The target is a response regulatory domain-containing protein from Planctomycetota.

Target sequence: MPSARILIVEDERQIVDTLRDLFEQNGYETEVALNKQVAVTILQERKMDLAIISTMVQEIPGVEILHEVRKIIPNIPIIVMSNQKSKRLELSFLKAGANIFVVKPLESIFILRTIENLLKACLTPSVTKKTRAYSKNKK

Starting nanobody, numbered sequentially rather than by an antibody scheme: EVQLVESGGGLVQPGRSLTLSCAASGFTISRYVLGWYRQAPGKQRELVAAQFSRLSYYADSVKGRFTISRDNAKNSIYLQMNSLRPEDTALYYCAAFNMSTNDRTWGQGTQVTVSS

Structure prediction before any mutation:
Amino acid sequence: MPSARILIVEDERQIVDTLRDLFEQNGYETEVALNKQVAVTILQERKMDLAIISTMVQEIPGVEILHEVRKIIPNIPIIVMSNQKSKRLELSFLKAGANIFVVKPLESIFILRTIENLLKACLTPSVTKKTRAYSKNKK
Amino acid sequence: EVQLVESGGGLVQPGRSLTLSCAASGFTISRYVLGWYRQAPGKQRELVAAQFSRLSYYADSVKGRFTISRDNAKNSIYLQMNSLRPEDTALYYCAAFNMSTNDRTWGQGTQVTVSS
């Protein structure tokens, strides 16, 4: 099975280098975007399986980048990285379409575990503001 | 009509292997998050494996032993279970989740019993 490819949208070089090395040592392929325009270009040219977006990239709010990512790949899993522990900020990014919100600093084992558990988070029932889950076997 | 139908369960001895299948009808699995749950008697339902695109998840209790896969041409989901243990005894059912609509679908399950 081909390796999953992760888009990293972050302009802090130490964070980028750390994440790139970590992911590639663990069998992921990576693409790095230091700004919104590069992120859009990468998404148009290559299939990405997951995106990790900082809440602020070169003075552009991460929510703008998240909106662009969703326009191009509506179903891509998105992790948002924040310098701030803020419930209000977390809820605003989740409402905007982020799947997971994490606070820096990121420990290597924590971020890898978060990616491994991403699909679990998607399948686990949660409080959502969208329509109620529907299935023939669930009335 | 949207359906998931599991098959392949049975009685097996510890250490043996078993492959579960899940046939989907009424929708195309290619755009769904796919998963396998299990529920043992008296216990809560547990997600054991999931897949979306090239990403996968495995519960710690099954990592290295179980493999989730899909065949888009057959519209089917599989769970390869190796090195089975008595604690793997459970009702296994597949699940599908559409991230765009938040729709979730489950099957009725297939019993796996691991016993001497």

Every structure and every verdict on binding here comes from computation, not from experiment.

The first variant changes the binder's glycine 35 to isoleucine and tyrosine 57 to arginine, and the modelled interface deteriorates. In the parent, Gly35 only grazes target Leu123, while Tyr57 in CDR2 lies against target Glu116, Leu119 and Lys120. The variant cannot be placed reliably, so crowding at 35 and repulsion from Lys120 are only possible explanations.

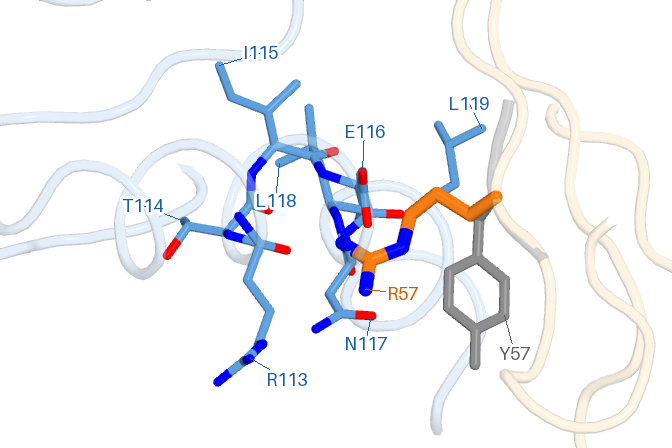
Tyrosine 57 to arginine, laid onto the parent's pose, with the old side chain gray, the new one orange and target residues including Glu116 and Leu119 blue. Throughout, dashed lines are the polar contacts of just the one model drawn; only those that persist from model to model count as bonds in the text.

With tyrosine 57 to phenylalanine and phenylalanine 97 to methionine, the modelled interface again deteriorates. One replacement removes a hydroxyl near target Glu116 and Lys120, and the other removes the CDR3 ring that rests on target Cys122. No dependable pose emerges to show which loss matters.

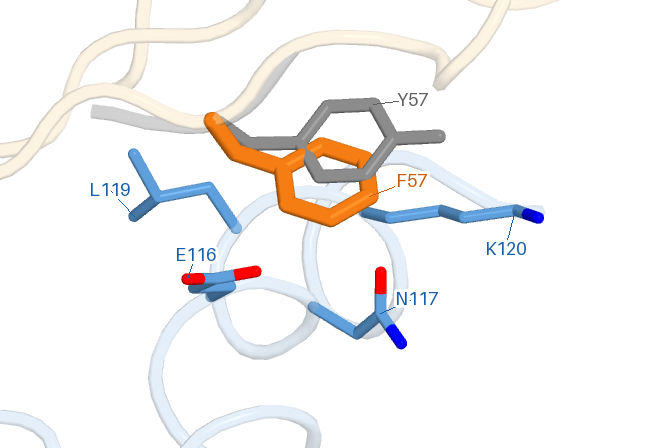
Tyrosine 57 to phenylalanine, laid onto the parent's pose beside target Glu116, Leu119 and Lys120.

Changing phenylalanine 52 to tyrosine and serine 56 to isoleucine, both in CDR2, improves the modelled interface greatly. Tyr52 keeps the ring's contacts with target Asn75, Pro77 and Leu119 and adds Asp49 and Ile76. Ile56, like the serine, only brushes target Glu116 and Leu119. Nearby, binder Leu55 gains packing on Leu119 as Tyr57 loses it. A ring with a polar tip plausibly suits this partly polar, partly hydrophobic patch, although neither replacement is tested alone. This variant becomes the parent.

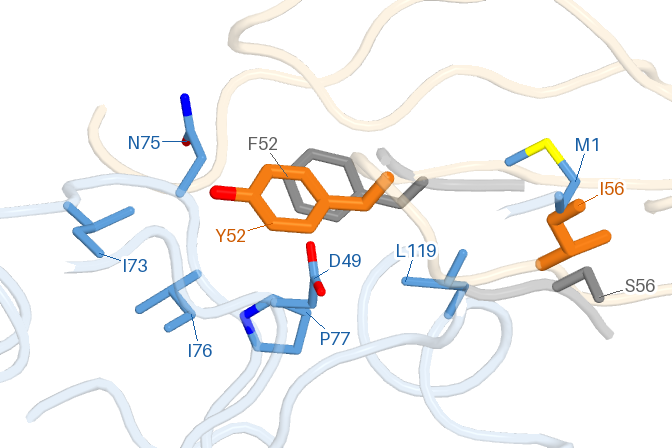
Phenylalanine 52 to tyrosine and serine 56 to isoleucine, with target Asp49, Asn75, Ile76, Pro77 and Leu119.

Arginine 31 to asparagine, paired with tyrosine 57 to phenylalanine, makes the modelled interface deteriorate sharply. Position 31 in CDR1 keeps its backbone hydrogen bond to target Asn75. Phe57 still meets target Lys120 and picks up Leu119, which binder Leu55 gives up. These small shifts hardly explain the size of the drop, but a second loss involving Phe57 suggests that the hydroxyl matters.

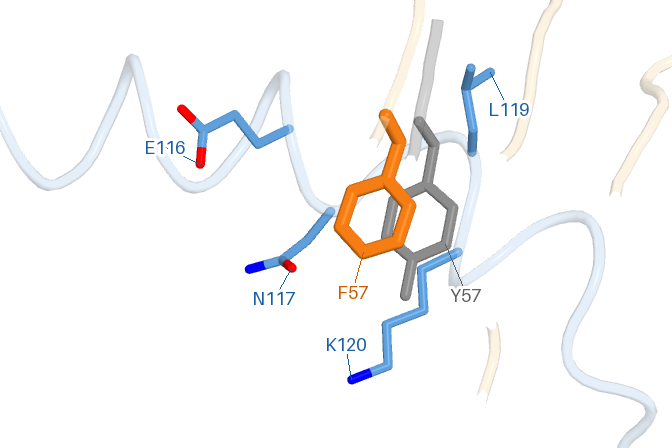
Tyrosine 57 to phenylalanine, near target Glu116, Leu119 and Lys120.

In CDR3, phenylalanine 97 to methionine and arginine 104 to phenylalanine give a modelled interface that deteriorates. Met97 retains contact with target Leu123 and adds Cys122, while Phe104 packs against Leu123 where the arginine made a hydrogen bond to its backbone. Binder Tyr52 also loses touch with target Asp49. The contacts do not single out either replacement as the cause.

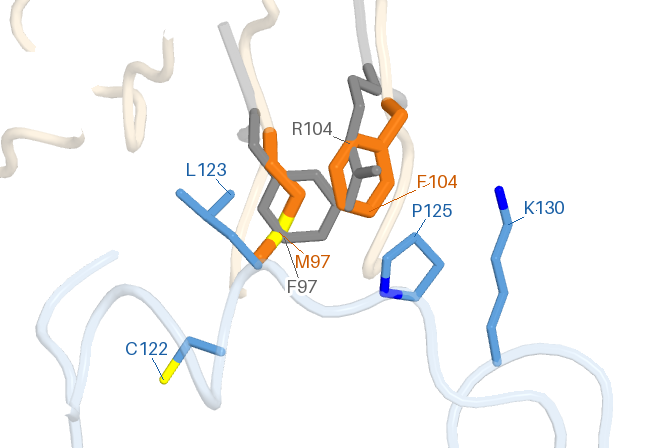
Arginine 104 to phenylalanine and phenylalanine 97 to methionine, with target Cys122, Leu123 and Pro125.

The next variant carries leucine 34 to methionine and serine 53 to asparagine, and the modelled interface improves. Position 34 in CDR1 has no consistent target contact before or after. In CDR2, Asn53 gives up the serine's hydrogen bond to target Asp49 and only skims Met48 and Asp49. The benefit may be indirect, since binder Tyr32 now rests on target Asn75 and binder Val33 on target Leu119. Both replacements are carried forward.

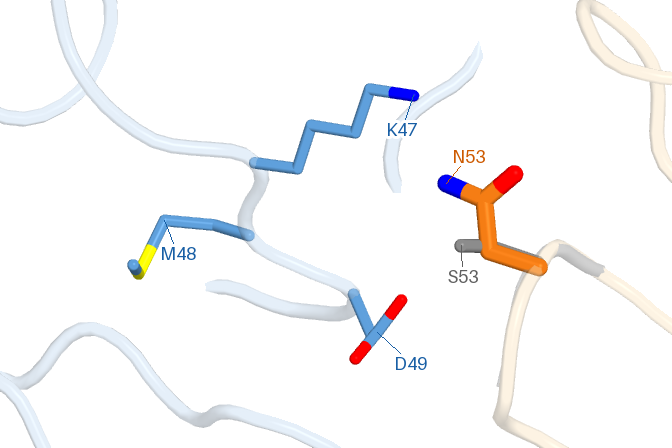
Serine 53 to asparagine, beside target Lys47, Met48 and Asp49.

After valine 33 to isoleucine and tyrosine 57 to arginine, the modelled interface deteriorates badly. The parent's Val33 sits against target Leu119 and Leu123, and its Tyr57 against Leu119 and Lys120. The variant has no trustworthy pose, but this helical surface may accept neither extra bulk between the leucines nor a positive charge beside the lysine.

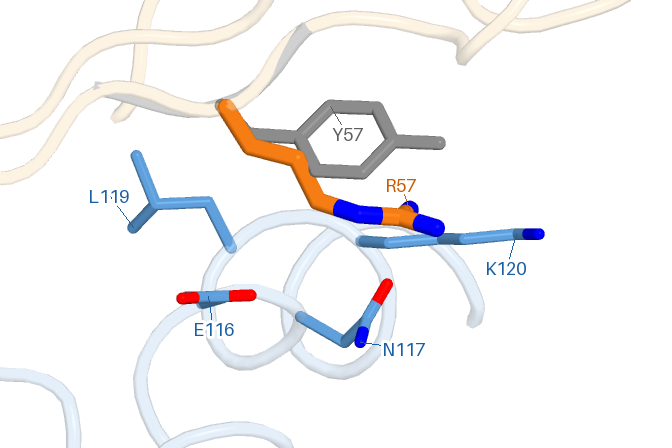
Tyrosine 57 to arginine, overlaid on the parent's pose near target Glu116, Leu119 and Lys120.

Combining asparagine 53 to lysine with arginine 104 to leucine causes a large deterioration in the modelled interface. A light contact with target Met48 and Asp49 is handed to a long, charged side chain, and the arginine that bonds to the backbone of target Leu123 is removed. Without a reliable placement, the two effects cannot be separated.

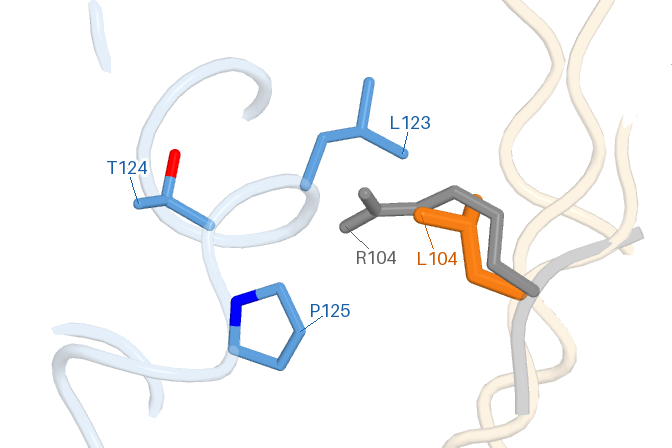
Arginine 104 to leucine, overlaid on the parent's pose by target Leu123, Thr124 and Pro125.

With isoleucine 56 to proline and serine 100 to threonine, the modelled interface deteriorates steeply. Both original residues are peripheral, Ile56 grazing target Leu119 and Ser100 grazing target Pro74 and Asn75, yet the variant finds no convincing pose. Proline restricts the backbone and might distort CDR2, which the contacts cannot confirm.

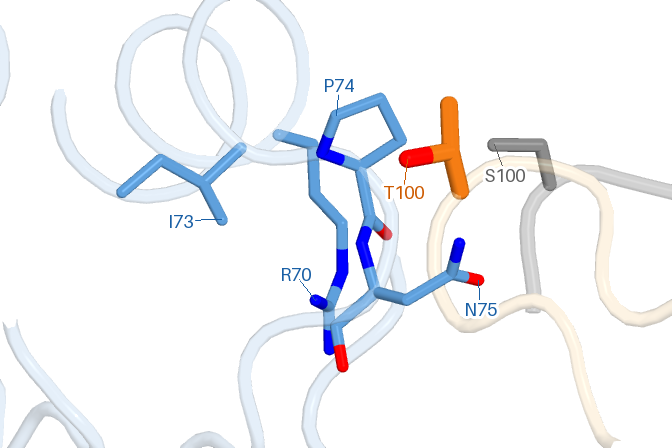
Serine 100 to threonine, laid onto the parent's pose near target Pro74 and Asn75.

Glutamine 51 to methionine comes with asparagine 53 to lysine, and the modelled interface deteriorates severely. Met51 loses a faint contact with target Leu119, and Lys53 packs against target Asp49 without forming a salt bridge. The binder shifts, gaining some contacts but losing those of CDR1 with target Asn75 and Leu119. An opposite charge near Asp49 seems to be no guarantee of a better fit.

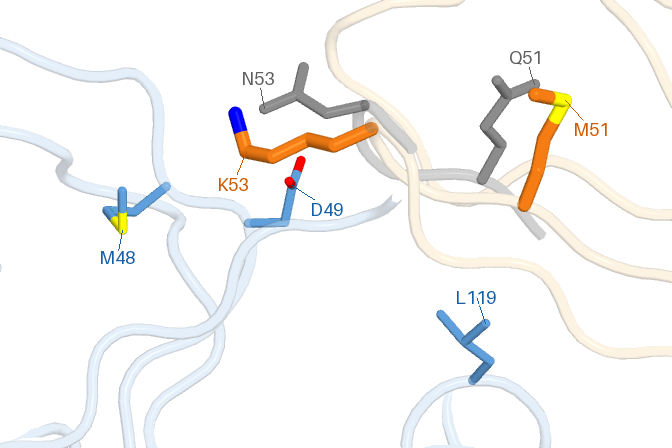
Asparagine 53 to lysine and glutamine 51 to methionine, with target Met48, Asp49 and Leu119.

Arginine 31 to threonine and serine 100 to alanine leave the modelled interface essentially unchanged. Thr31 preserves the backbone hydrogen bond to target Asn75, and Ala100 stays in marginal contact with target Pro74 and Asn75, although binder Tyr32 slips off Asn75. Neither original side chain appears essential, and the parent is retained.

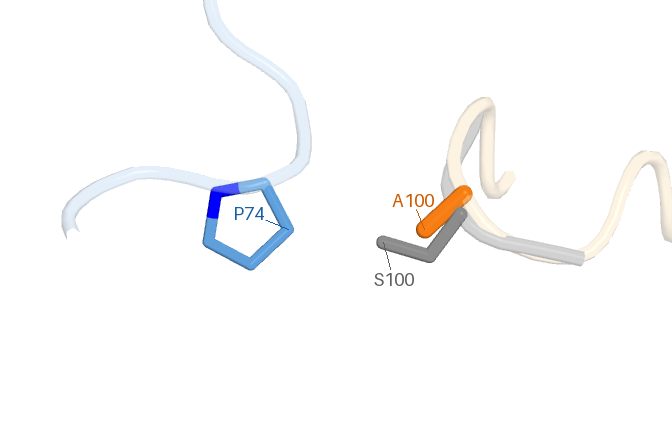
Serine 100 to alanine, next to target Pro74.

When arginine 54 to aspartate joins leucine 55 to tyrosine, the modelled interface deteriorates greatly. The parent's Arg54 covers target Pro2, Ser3 and Ala4, bonds to the backbone of target Lys47 and forms a salt bridge with target Asp49. Its Leu55 nestles against target Leu50, Pro77 and Leu119. No reliable pose remains, plausibly because aspartate repels Asp49, tyrosine overfills the hydrophobic patch, or both.

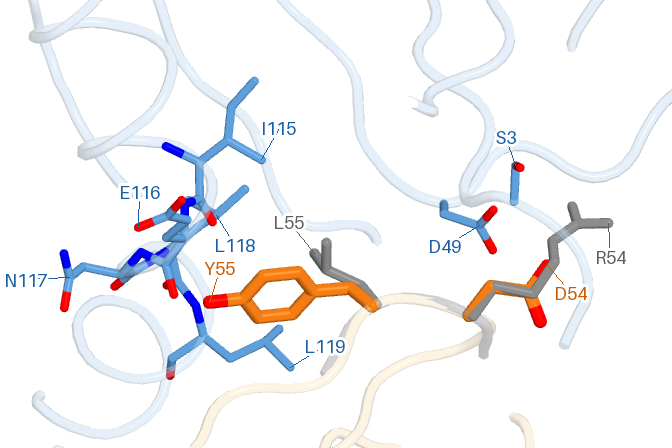
Leucine 55 to tyrosine and arginine 54 to aspartate, laid onto the parent's pose with target Ser3, Asp49 and Leu119.

Tyrosine 52 to glutamine together with leucine 55 to arginine also makes the modelled interface deteriorate sharply. Both parent side chains cover target Pro77 and Leu119, and the variant cannot be positioned with confidence. Polar and charged groups are probably poor substitutes on this nonpolar surface.

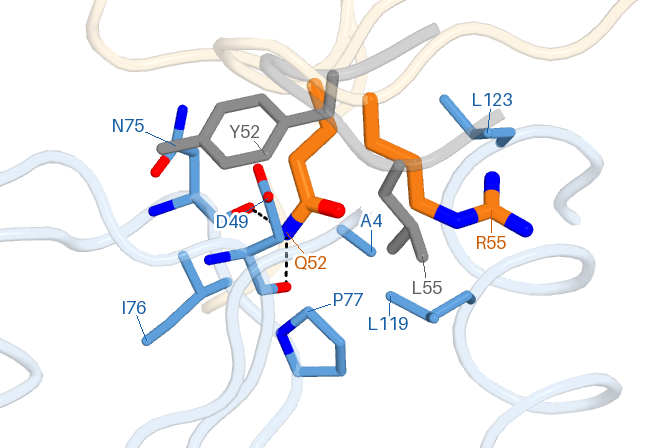
Tyrosine 52 to glutamine and leucine 55 to arginine, with target Asp49, Asn75, Pro77 and Leu119.

In the variant with tyrosine 52 to glutamine and isoleucine 56 to glycine, the modelled interface deteriorates heavily. Gln52 makes a hydrogen bond to the backbone of target Asn75 but loses the ring's broad packing, and binder Leu55 leaves target Leu50. The bond seems insufficient compensation, though glycine may also loosen the loop.

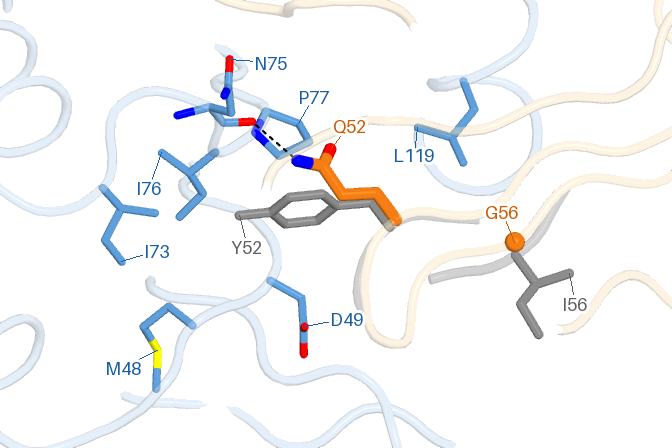
Tyrosine 52 to glutamine and isoleucine 56 to glycine, with target Asp49, Asn75, Pro77 and Leu119.

Changing tyrosine 52 to phenylalanine and asparagine 98 to threonine brings another large deterioration of the modelled interface. The binder moves, and Phe52 touches target Asn75 and Cys122 while abandoning Asp49, Ile76, Pro77 and Leu119. Thr98 in CDR3 presses more closely on Asn75, but binder Tyr32, Val33 and Leu47 all lose contacts. The tyrosine hydroxyl may help hold the pose, although Thr98 could also drive the shift.

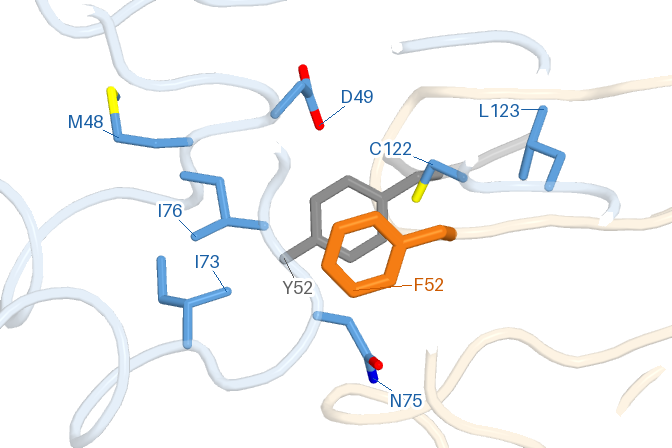
Tyrosine 52 to phenylalanine, with target Asp49, Asn75, Ile76 and Cys122.

With arginine 31 to asparagine and arginine 104 to phenylalanine, the modelled interface improves. Asn31 keeps the backbone bond to target Asn75, and Phe104 trades a hydrogen bond for packing on target Leu123, a plausible partner for a hydrophobic ring. Binder Arg54 also gains contact with target Arg5. Each replacement appeared earlier in a losing pair, which casts suspicion on their partners, Phe57 and Met97, though the parent also differed. This variant is adopted.

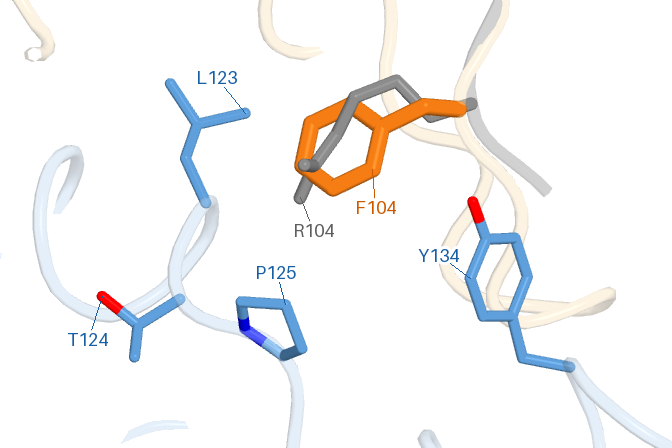
Arginine 104 to phenylalanine, beside target Leu123, Thr124, Pro125 and Tyr134.

Tyrosine 52 to glutamine and arginine 54 to tyrosine make the modelled interface deteriorate. Gln52 bonds to the backbone of target Asn75 and still reaches Pro77 and Leu119, but no longer Asp49 or Ile76. Tyr54 retains much of the packing on the target's N-terminus and the backbone bond to Asp49, but loses the salt bridge and the bonds to target Ser3 and Lys47. The surviving contacts apparently cannot make up for those losses, and the parent stands.

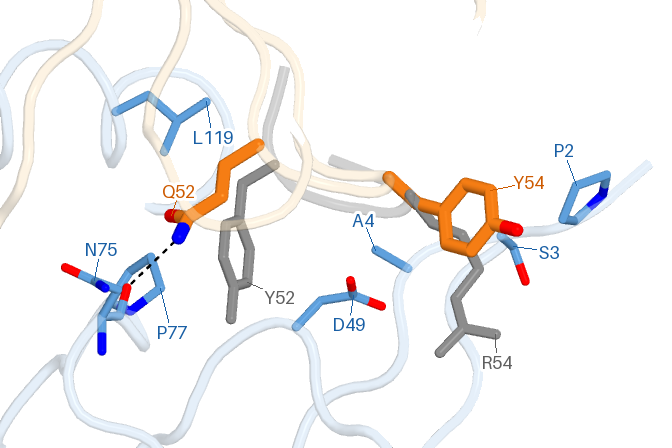
Arginine 54 to tyrosine and tyrosine 52 to glutamine, with target Pro2, Ser3, Asp49, Asn75 and Pro77.

The best design therefore differs from the start by Asn31, Met34, Tyr52, Asn53, Ile56 and Phe104. Its modelled interface is greatly improved and is predicted with confidence.

Final sequence: EVQLVESGGGLVQPGRSLTLSCAASGFTISNYVMGWYRQAPGKQRELVAAQYNRLIYYADSVKGRFTISRDNAKNSIYLQMNSLRPEDTALYYCAAFNMSTNDFTWGQGTQVTVSS

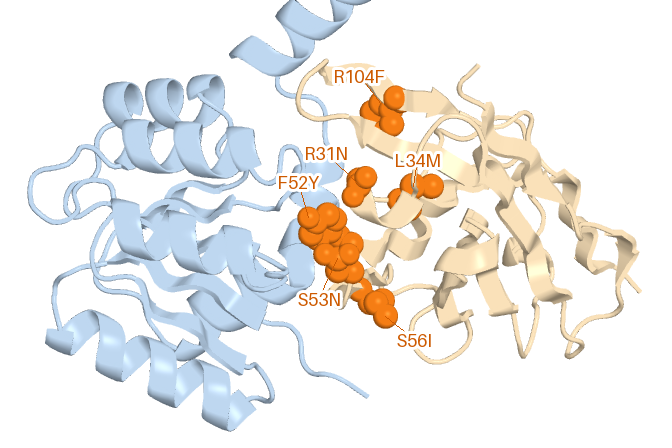
The whole final complex, with the target pale blue, the binder pale orange and side chains that differ from the start as orange spheres.

The predictions favor a binder whose CDR2 spans target Asp49, the Asn75 to Pro77 loop and Leu119. That means tyrosine at 52 for broad packing with a polar tip, arginine at 54 for the salt bridge and bonds to the target backbone, and an aliphatic leucine at 55. Along the target helix carrying Leu119, Lys120 and Leu123, they favor hydrophobic cover from binder Val33, framework Leu47, Tyr57, Phe97 and Phe104. Target Asn75 is held partly by the binder's backbone at 31 and 99, and position 31 accepts several polar side chains.

The predictions disfavor variants that put glutamine or phenylalanine at 52, lysine at 53, aspartate or tyrosine at 54, bulk or charge at 55, proline or glycine at 56, phenylalanine or arginine at 57, or methionine at 97. Because every replacement comes in a pair, these preferences are inferences, and they are best supported where losses recur, as they do whenever Tyr52 or Tyr57 is replaced.